# Varying an antibody Fv against flagellar protein FliT

The target is flagellar protein FliT from Comamonadaceae: MSQILIDYYKAIEDSSHKMLEAAKVEDWDGVVRYEGACAVLIEQLRHKARAEKLSPEHRSEKTRIMQRILRNDAQIRCLAEPWLEQFDSQFAGQPQLLH

The starting Fv, with its heavy chain (HC) and light chain (LC) each numbered sequentially: VH: EVQLVQSGAEVKKPGESLKISCKGSGYLLSLYVIAWVRQMPGKGLEWMGMILFYNVRIRYSPSFQGQVTISADKSITTAYLQWSSLKASDTAMYYCARILPLYGNTLGYWGQGTLVTVSS VL: DIVMTQTPLSSPVTLGQPASISCRSSQSLVTSDGYTLLSWLQQRPGQPPRLLIYKVSDRFSGVPDRFSGSGAGTDFTLKISRVEAEDVGVYYCMQSQQTPYTFGGGTKVEIK

Structure prediction before any mutation:
Amino acid sequence: MSQILIDYYKAIEDSSHKMLEAAKVEDWDGVVRYEGACAVLIEQLRHKARAEKLSPEHRSEKTRIMQRILRNDAQIRCLAEPWLEQFDSQFAGQPQLLH
Amino acid sequence: EVQLVQSGAEVKKPGESLKISCKGSGYLLSLYVIAWVRQMPGKGLEWMGMILFYNVRIRYSPSFQGQVTISADKSITTAYLQWSSLKASDTAMYYCARILPLYGNTLGYWGQGTLVTVSS
Amino acid sequence: DIVMTQTPLSSPVTLGQPASISCRSSQSLVTSDGYTLLSWLQQRPGQPPRLLIYKVSDRFSGVPDRFSGSGAGTDFTLKISRVEAEDVGVYYCMQSQQTPYTFGGGTKVEIK
């Protein structure tokens, strides 16, 4: 295999960053496109990770990458908050059981 | 592109249980919403309900409340539609579709469909 | 529930000619923020539906510009400026203003 596992995490972070940049300028079409790119890379990573393990030398780097990705996701969620509130109202006035 | 991959066609008898799946590749779970849509043979589309993966909130169409169970497994980005006891009238094509909240809750991406046939 | 009514039920069209499909909702589809949550879907024979138009007039990614949507309030129109052979199928309007989301009964477009 010519591509090492850490390179998948780096590529996912790059797409995550582009997604956040799109959200900052309200380019929601861009957000969806870069989310799609992330999704493809995550699926490829899942497949590759079945056959090999991340090297011990890269575990701390992966952790830092994942933390930055989660922070980007949280920022995107904040920028999308008006739409999330409107979507949540679709559940209003109905009893909801925890599932 | 984002794709939704559904489980294969099913042939069942009345009274049997069934769980069909819809595997997505979504990344941003806070905005990841899957709807289930029924199409009876030769008929139009019927929205059955939706699930928001972030907090596992589910909304059913009143017509389907209590008739099916919608669920999800976030770890594999998969939604499920489940019957505890199938009826012949459940024979239909079942689609999953991704709701896009940023696009006004439209159904932007669709699975290929799962044909469910329930006959004696 | 919001009832969506489509006309016509069938639209035979000569190849290269325009087609027009109407959709009427039983109540306003406008949100408090001023968006109108009306979509158009296409279902080709033997295929799942696909999104064409959202928010009345916005074309989804990859949808040709011969498809256009218009309307306001409760009255909406999908137009195909020059029908091609690949446009054969059933077209549905859909509202996502409130649950349950509802569809029109469909309009079959076919080449005569």

All structures and binding outcomes described here are a model's predictions, not measurements.

## Step 1: LC Q97L

LC Gln97, in CDR-L3, hydrogen-bonds through its backbone to FliT Gln90 and is changed to leucine. The calculation favors neither version, so the starting design remains the parent sequence.

Leucine makes the same backbone bond. Because that bond does not use the side chain, the swap probably matters little to the target.

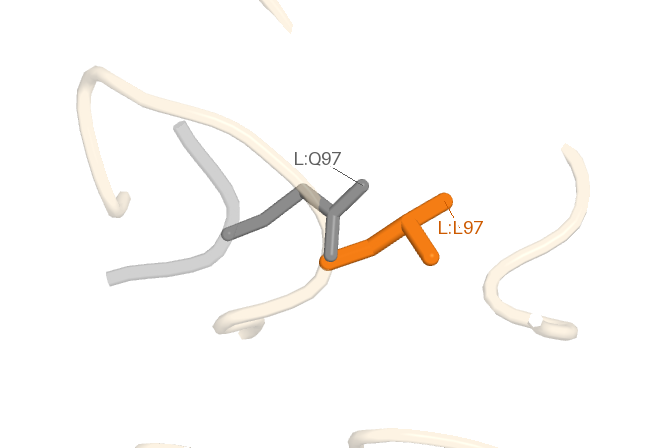
Close-up of LC Q97L, with the old side chain gray and the new one orange; target residues, blue when shown, are too distant to be drawn here. Each close-up shows one of several predicted models, with close polar atoms joined by dashes; a bond that most other predictions lack is treated as absent in the text.

## Step 2: HC R57Y

Tyrosine replaces HC Arg57, a CDR-H2 residue that forms a salt bridge with FliT Asp88 and rests against FliT Phe91. By the model, the variant is less likely to bind, and it is set aside.

The model cannot place this variant reliably, so its contacts are unknown. Tyrosine has no positive charge to pair with the aspartate, which may explain the cost in this parent sequence.

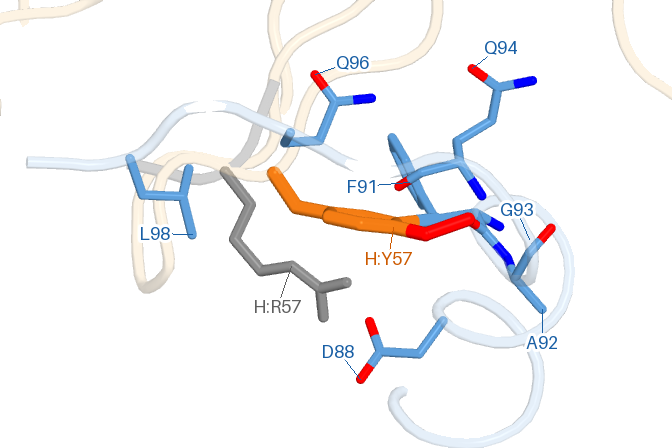
HC R57Y, shown with FliT residues including Asp88, Phe91, Gln94 and Gln96.

## Step 3: HC S30F

HC Ser30, in CDR-H1, only grazes FliT Arg77 and Leu84. Mutating it to phenylalanine is favored by the calculation, and HC S30F enters the parent sequence.

The ring lies against FliT Ile76, Arg77 and Leu84, all in helices. It probably covers nonpolar surface that serine is too small to reach. Even arginine can contribute to such a patch, through the hydrocarbon stretch below its charged tip.

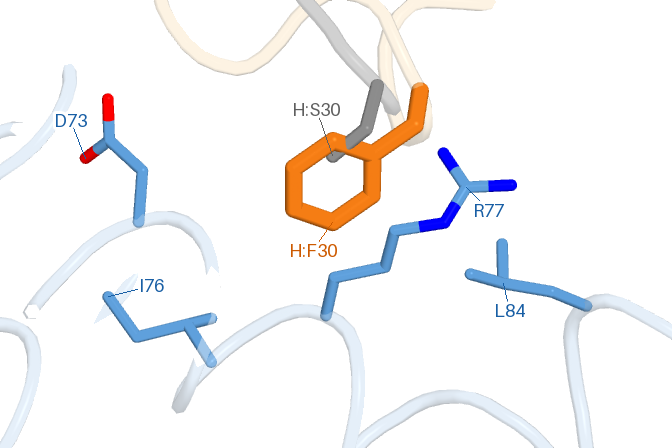
HC S30F, shown with FliT Asp73, Ile76, Arg77 and Leu84.

## Step 4: LC Y101R

In CDR-L3, LC Tyr101 both leans on FliT Gln90 and hydrogen-bonds to it. The calculation disfavors arginine in its place, so tyrosine stays.

Arginine makes only glancing contact with FliT Phe87 and Gln90. HC Asn105 gains a hydrogen bond to that glutamine, but LC Gln97 loses its own, while HC Leu31 and HC Met50 lose their packing with FliT Leu84 and Phe87, respectively. The tyrosine ring may therefore help seat the wider interface in a way that a flexible, charged side chain cannot.

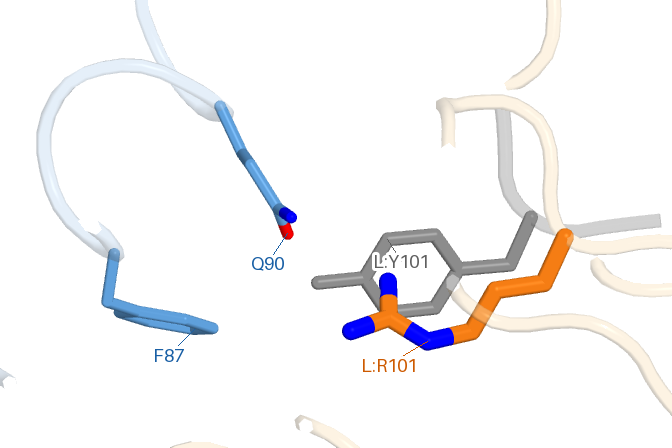
LC Y101R, shown with FliT Phe87 and Gln90.

## Step 5: HC R98F

HC Arg98, at the base of CDR-H3, forms a salt bridge with FliT Glu35. With phenylalanine here, the Fv is far less likely to bind, by the model, and the mutation is dropped.

No trustworthy binding arrangement emerges. A plausible reading is that the glutamate loses its counter-charge while a rigid ring fits poorly in the space left behind.

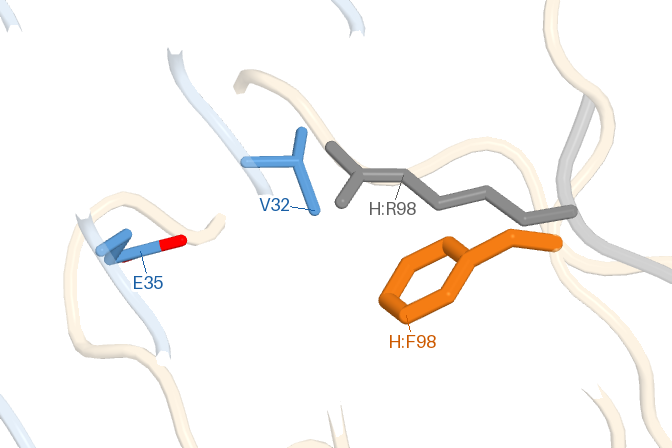
HC R98F, shown with FliT Val32 and Glu35.

## Step 6: HC G26N

Asparagine takes the place of HC Gly26, which brushes FliT Glu35 and Ala39 from CDR-H1. This mutation is disfavored by the calculation, and the parent sequence is unchanged.

Asparagine touches the same residues just as lightly, so the contacts do not explain the result. The loop may need a backbone conformation that glycine adopts more easily.

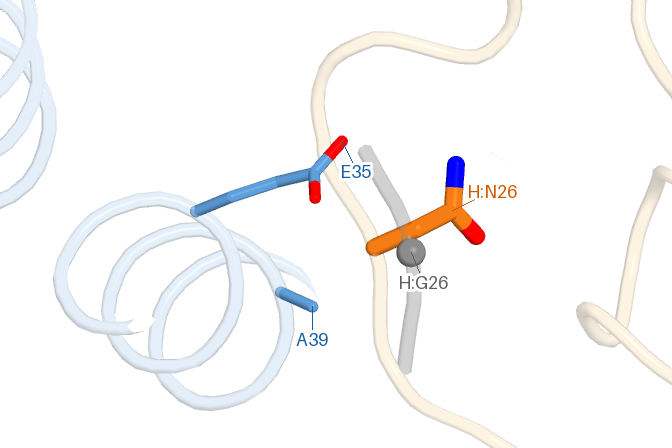
HC G26N, shown with FliT Glu35 and Ala39.

## Step 7: HC R98L

HC Arg98, the salt-bridge partner of FliT Glu35, now becomes leucine. The model finds the variant less likely to bind, and arginine is retained.

Leucine scarcely reaches FliT Val32, and the Fv shifts on the target. HC Phe30 picks up FliT Ala80, and HC Leu52 meets FliT Phe87 and Asp88. Meanwhile, HC Tyr27, Leu31 and Met50 lose contact with FliT Met19, Leu84 and Phe87, respectively. Both an aromatic and an aliphatic replacement fall short, which points to the missing charge pair as the shared cause.

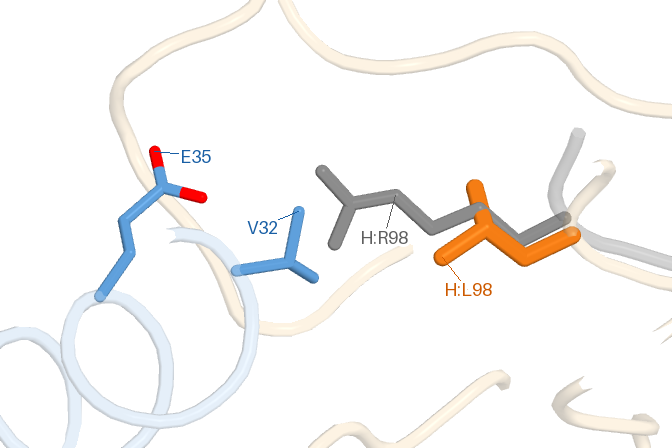
HC R98L, shown with FliT Val32 and Glu35.

## Step 8: HC Y103W

HC Tyr103, in CDR-H3, sits against FliT Trp28 and Asp29, hydrogen-bonding to the aspartate's backbone and side chain. Tryptophan leaves the Fv about as likely to bind, by the model, and is not adopted.

The larger ring keeps the packing and the side-chain bond and also reaches FliT Val32, but the backbone bond is gone. These changes may offset each other. Either aromatic hydrogen-bond donor appears to suit the site.

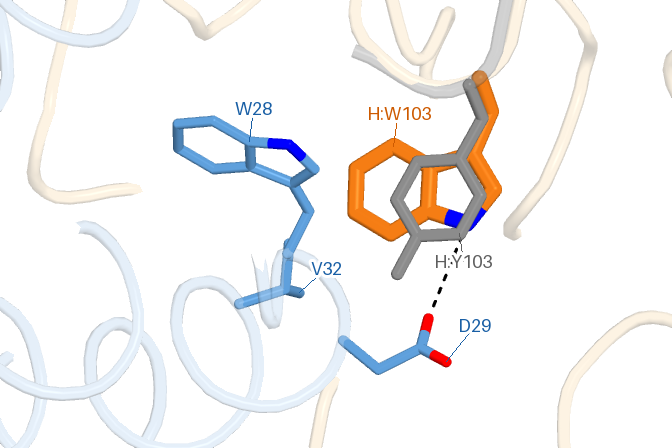
HC Y103W, shown with FliT Trp28, Asp29 and Val32.

## Step 9: HC F30D

Aspartate replaces HC Phe30, whose ring covers FliT Ile76, Arg77 and Leu84. The calculation disfavors the change, and phenylalanine remains.

Aspartate trades that packing for a salt bridge with FliT Arg77. Elsewhere, HC Leu52 and HC Arg57 gain contact with FliT Phe87 and Gln96, respectively, and LC Ser61 gains a hydrogen bond to FliT Asp29. HC Tyr103 loses its bond to that side chain, and LC Tyr101 stops packing against FliT Gln90. Since phenylalanine outranks both serine and aspartate, nonpolar coverage seems to matter more here than polar pairing.

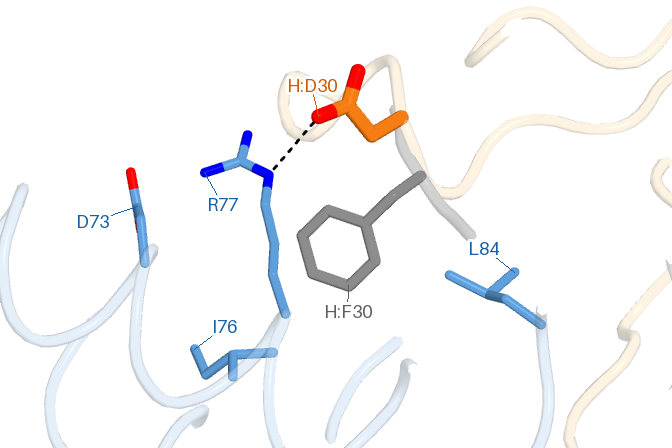
HC F30D, shown with FliT Asp73, Ile76, Arg77 and Leu84.

## Step 10: LC D33N

LC Asp33, in CDR-L1, hydrogen-bonds to FliT Gln86 and is changed to its neutral counterpart, asparagine. By the model, this variant is more likely to bind, so LC D33N joins HC S30F in the parent sequence.

The hydrogen bond disappears, and asparagine only skims FliT Pro82 and Gln86, while LC Thr31 settles against the glutamine. These contacts do not clearly explain the gain. One possibility is that a neutral amide costs less to shield from water than a charged carboxylate.

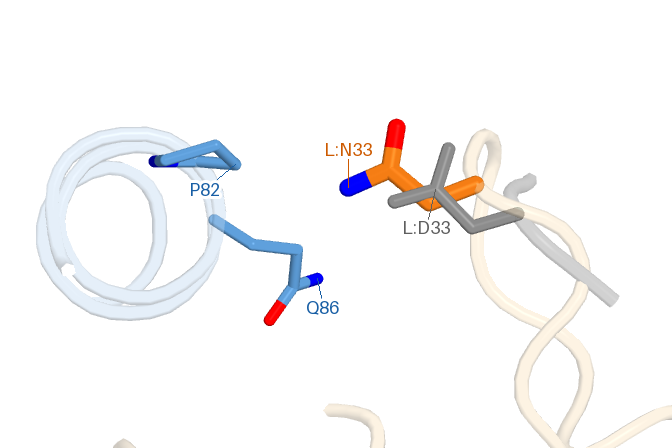
LC D33N, shown with FliT Pro82 and Gln86.

## Step 11: HC P101I

HC Pro101, in CDR-H3, rests on FliT Phe87. The calculation favors isoleucine at this position, and HC P101I is carried forward.

Isoleucine keeps that contact and adds FliT Trp83 and Leu84, although HC Asn105 no longer packs against FliT Phe87. The branched side chain probably fills this hydrophobic helix face more fully than proline's compact ring.

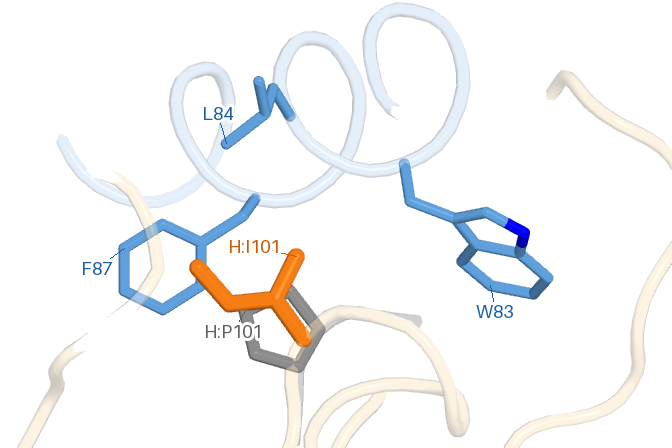
HC P101I, shown with FliT Trp83, Leu84 and Phe87.

## Step 12: LC Y35V

Valine replaces LC Tyr35, a CDR-L1 residue lying against FliT Trp83. The calculation shows no real preference, so the parent sequence keeps tyrosine.

Valine makes no consistent contact with the target, and LC Lys55 also loses touch with FliT Trp83. These contacts seem dispensable, perhaps because CDR-H3 also covers the tryptophan.

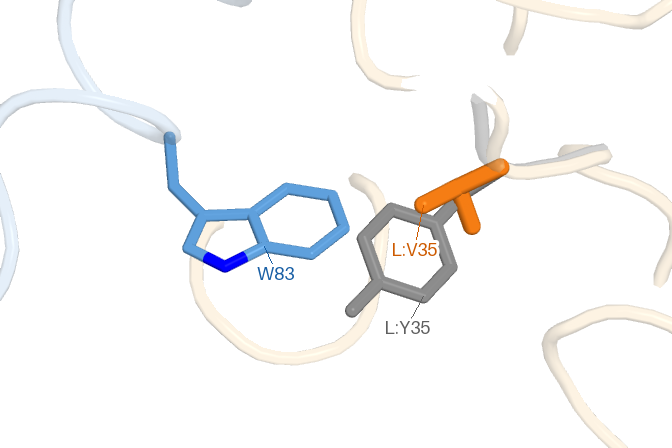
LC Y35V, shown with FliT Trp83.

## Step 13: HC I58F

HC Ile58, in CDR-H2, has only marginal contact with FliT Phe91. A phenylalanine variant is about equally likely to bind, by the model, and is not kept.

The ring remains at the fringe of FliT Phe91 and Gln94. Extra bulk apparently offers little where it does not press into the target.

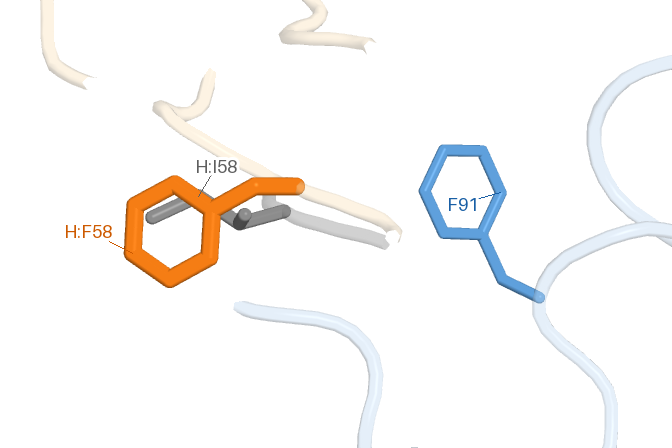
HC I58F, shown with FliT Phe91.

## Step 14: HC R59Q

HC Arg59, also in CDR-H2, lies along FliT Phe91 and Gln94 and hydrogen-bonds to the latter. Glutamine here is neither favored nor disfavored by the calculation, and arginine stays.

Glutamine still meets FliT Phe91 and bonds instead to the backbone of FliT Ala92, in a loop. Farther away, LC Lys55 loses contact with FliT Trp83. One polar contact seems able to stand in for another at this position.

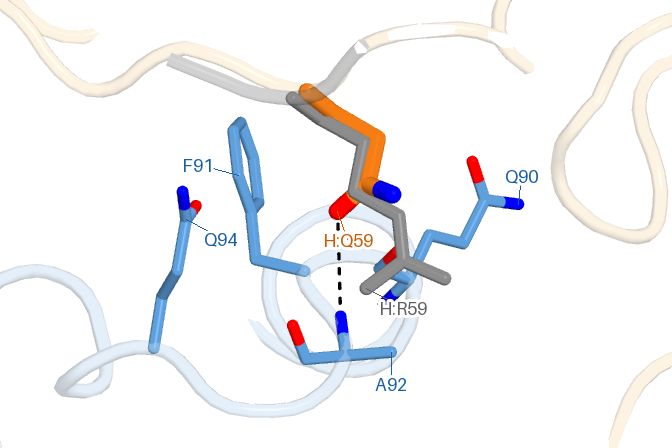
HC R59Q, shown with FliT Gln90, Phe91, Ala92 and Gln94.

## Step 15: HC R57Y

Tyrosine again replaces HC Arg57, which in the current parent sequence packs against FliT Phe91 and Gln96. The model finds the variant about as likely to bind, and the parent sequence stands.

Tyrosine retains only the FliT Phe91 contact, and HC Arg59 loses its packing and hydrogen bond with FliT Gln94. Unlike in step 2, there is no salt bridge with FliT Asp88 to give up, which may be why the mutation is now tolerated. A mutation's effect can depend on the sequence around it.

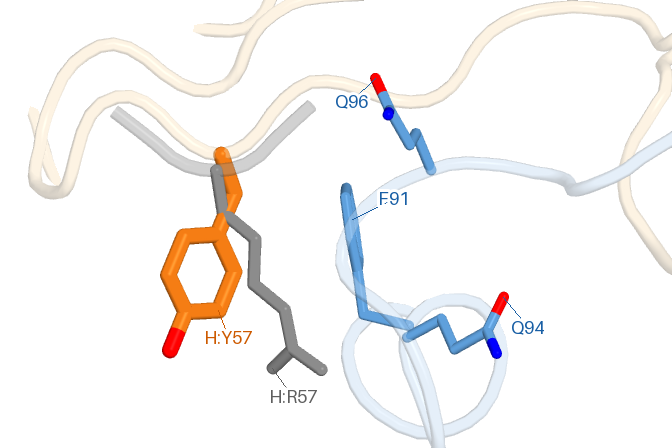
HC R57Y, shown with FliT Phe91, Gln94 and Gln96.

## The resulting design: HC S30F/P101I with LC D33N

The best design overall carries HC S30F/P101I and LC D33N. By the model, it is far more likely to bind than the starting Fv, and its interface is predicted with confidence.

Its sequence is: VH: EVQLVQSGAEVKKPGESLKISCKGSGYLLFLYVIAWVRQMPGKGLEWMGMILFYNVRIRYSPSFQGQVTISADKSITTAYLQWSSLKASDTAMYYCARILILYGNTLGYWGQGTLVTVSS VL: DIVMTQTPLSSPVTLGQPASISCRSSQSLVTSNGYTLLSWLQQRPGQPPRLLIYKVSDRFSGVPDRFSGSGAGTDFTLKISRVEAEDVGVYYCMQSQQTPYTFGGGTKVEIK

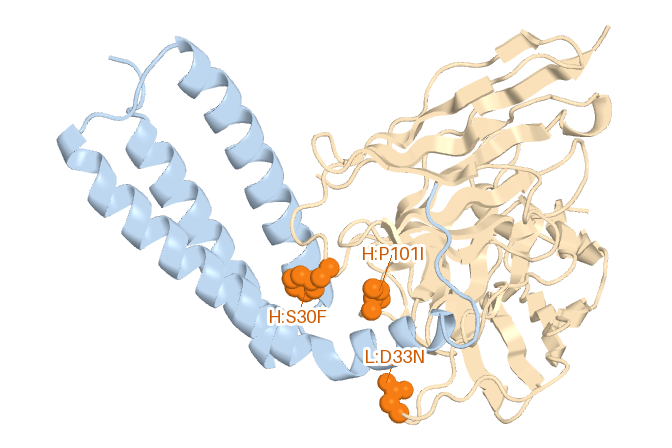
The whole final complex, with FliT pale blue, the Fv pale orange and the side chains that differ from the start as orange spheres.

## What FliT wants from a binder

The predictions favor hydrophobic coverage of FliT's helices. A large nonpolar ring at HC position 30 suits FliT Arg77 and Leu84, and a branched aliphatic side chain at HC position 101 suits FliT Trp83, Leu84 and Phe87. HC Tyr27, Leu28, Leu31, Val33, Met50 and Leu102 add to the modelled packing, although no step tests them.

Among polar contacts, the calculation favors keeping HC Arg98 paired with FliT Glu35 and LC Tyr101 against FliT Gln90. It also prefers neutral asparagine to aspartate at LC position 33, and accepts either tyrosine or tryptophan at HC position 103, facing FliT Asp29. LC positions 35 and 97 and HC positions 58 and 59 tolerate the replacements tried, without benefit.

The predictions argue against nonpolar replacements for HC Arg98, small polar or acidic residues at HC position 30, arginine at LC position 101 and asparagine in place of HC Gly26. They also favor leaving HC Arg57 alone when it pairs with FliT Asp88.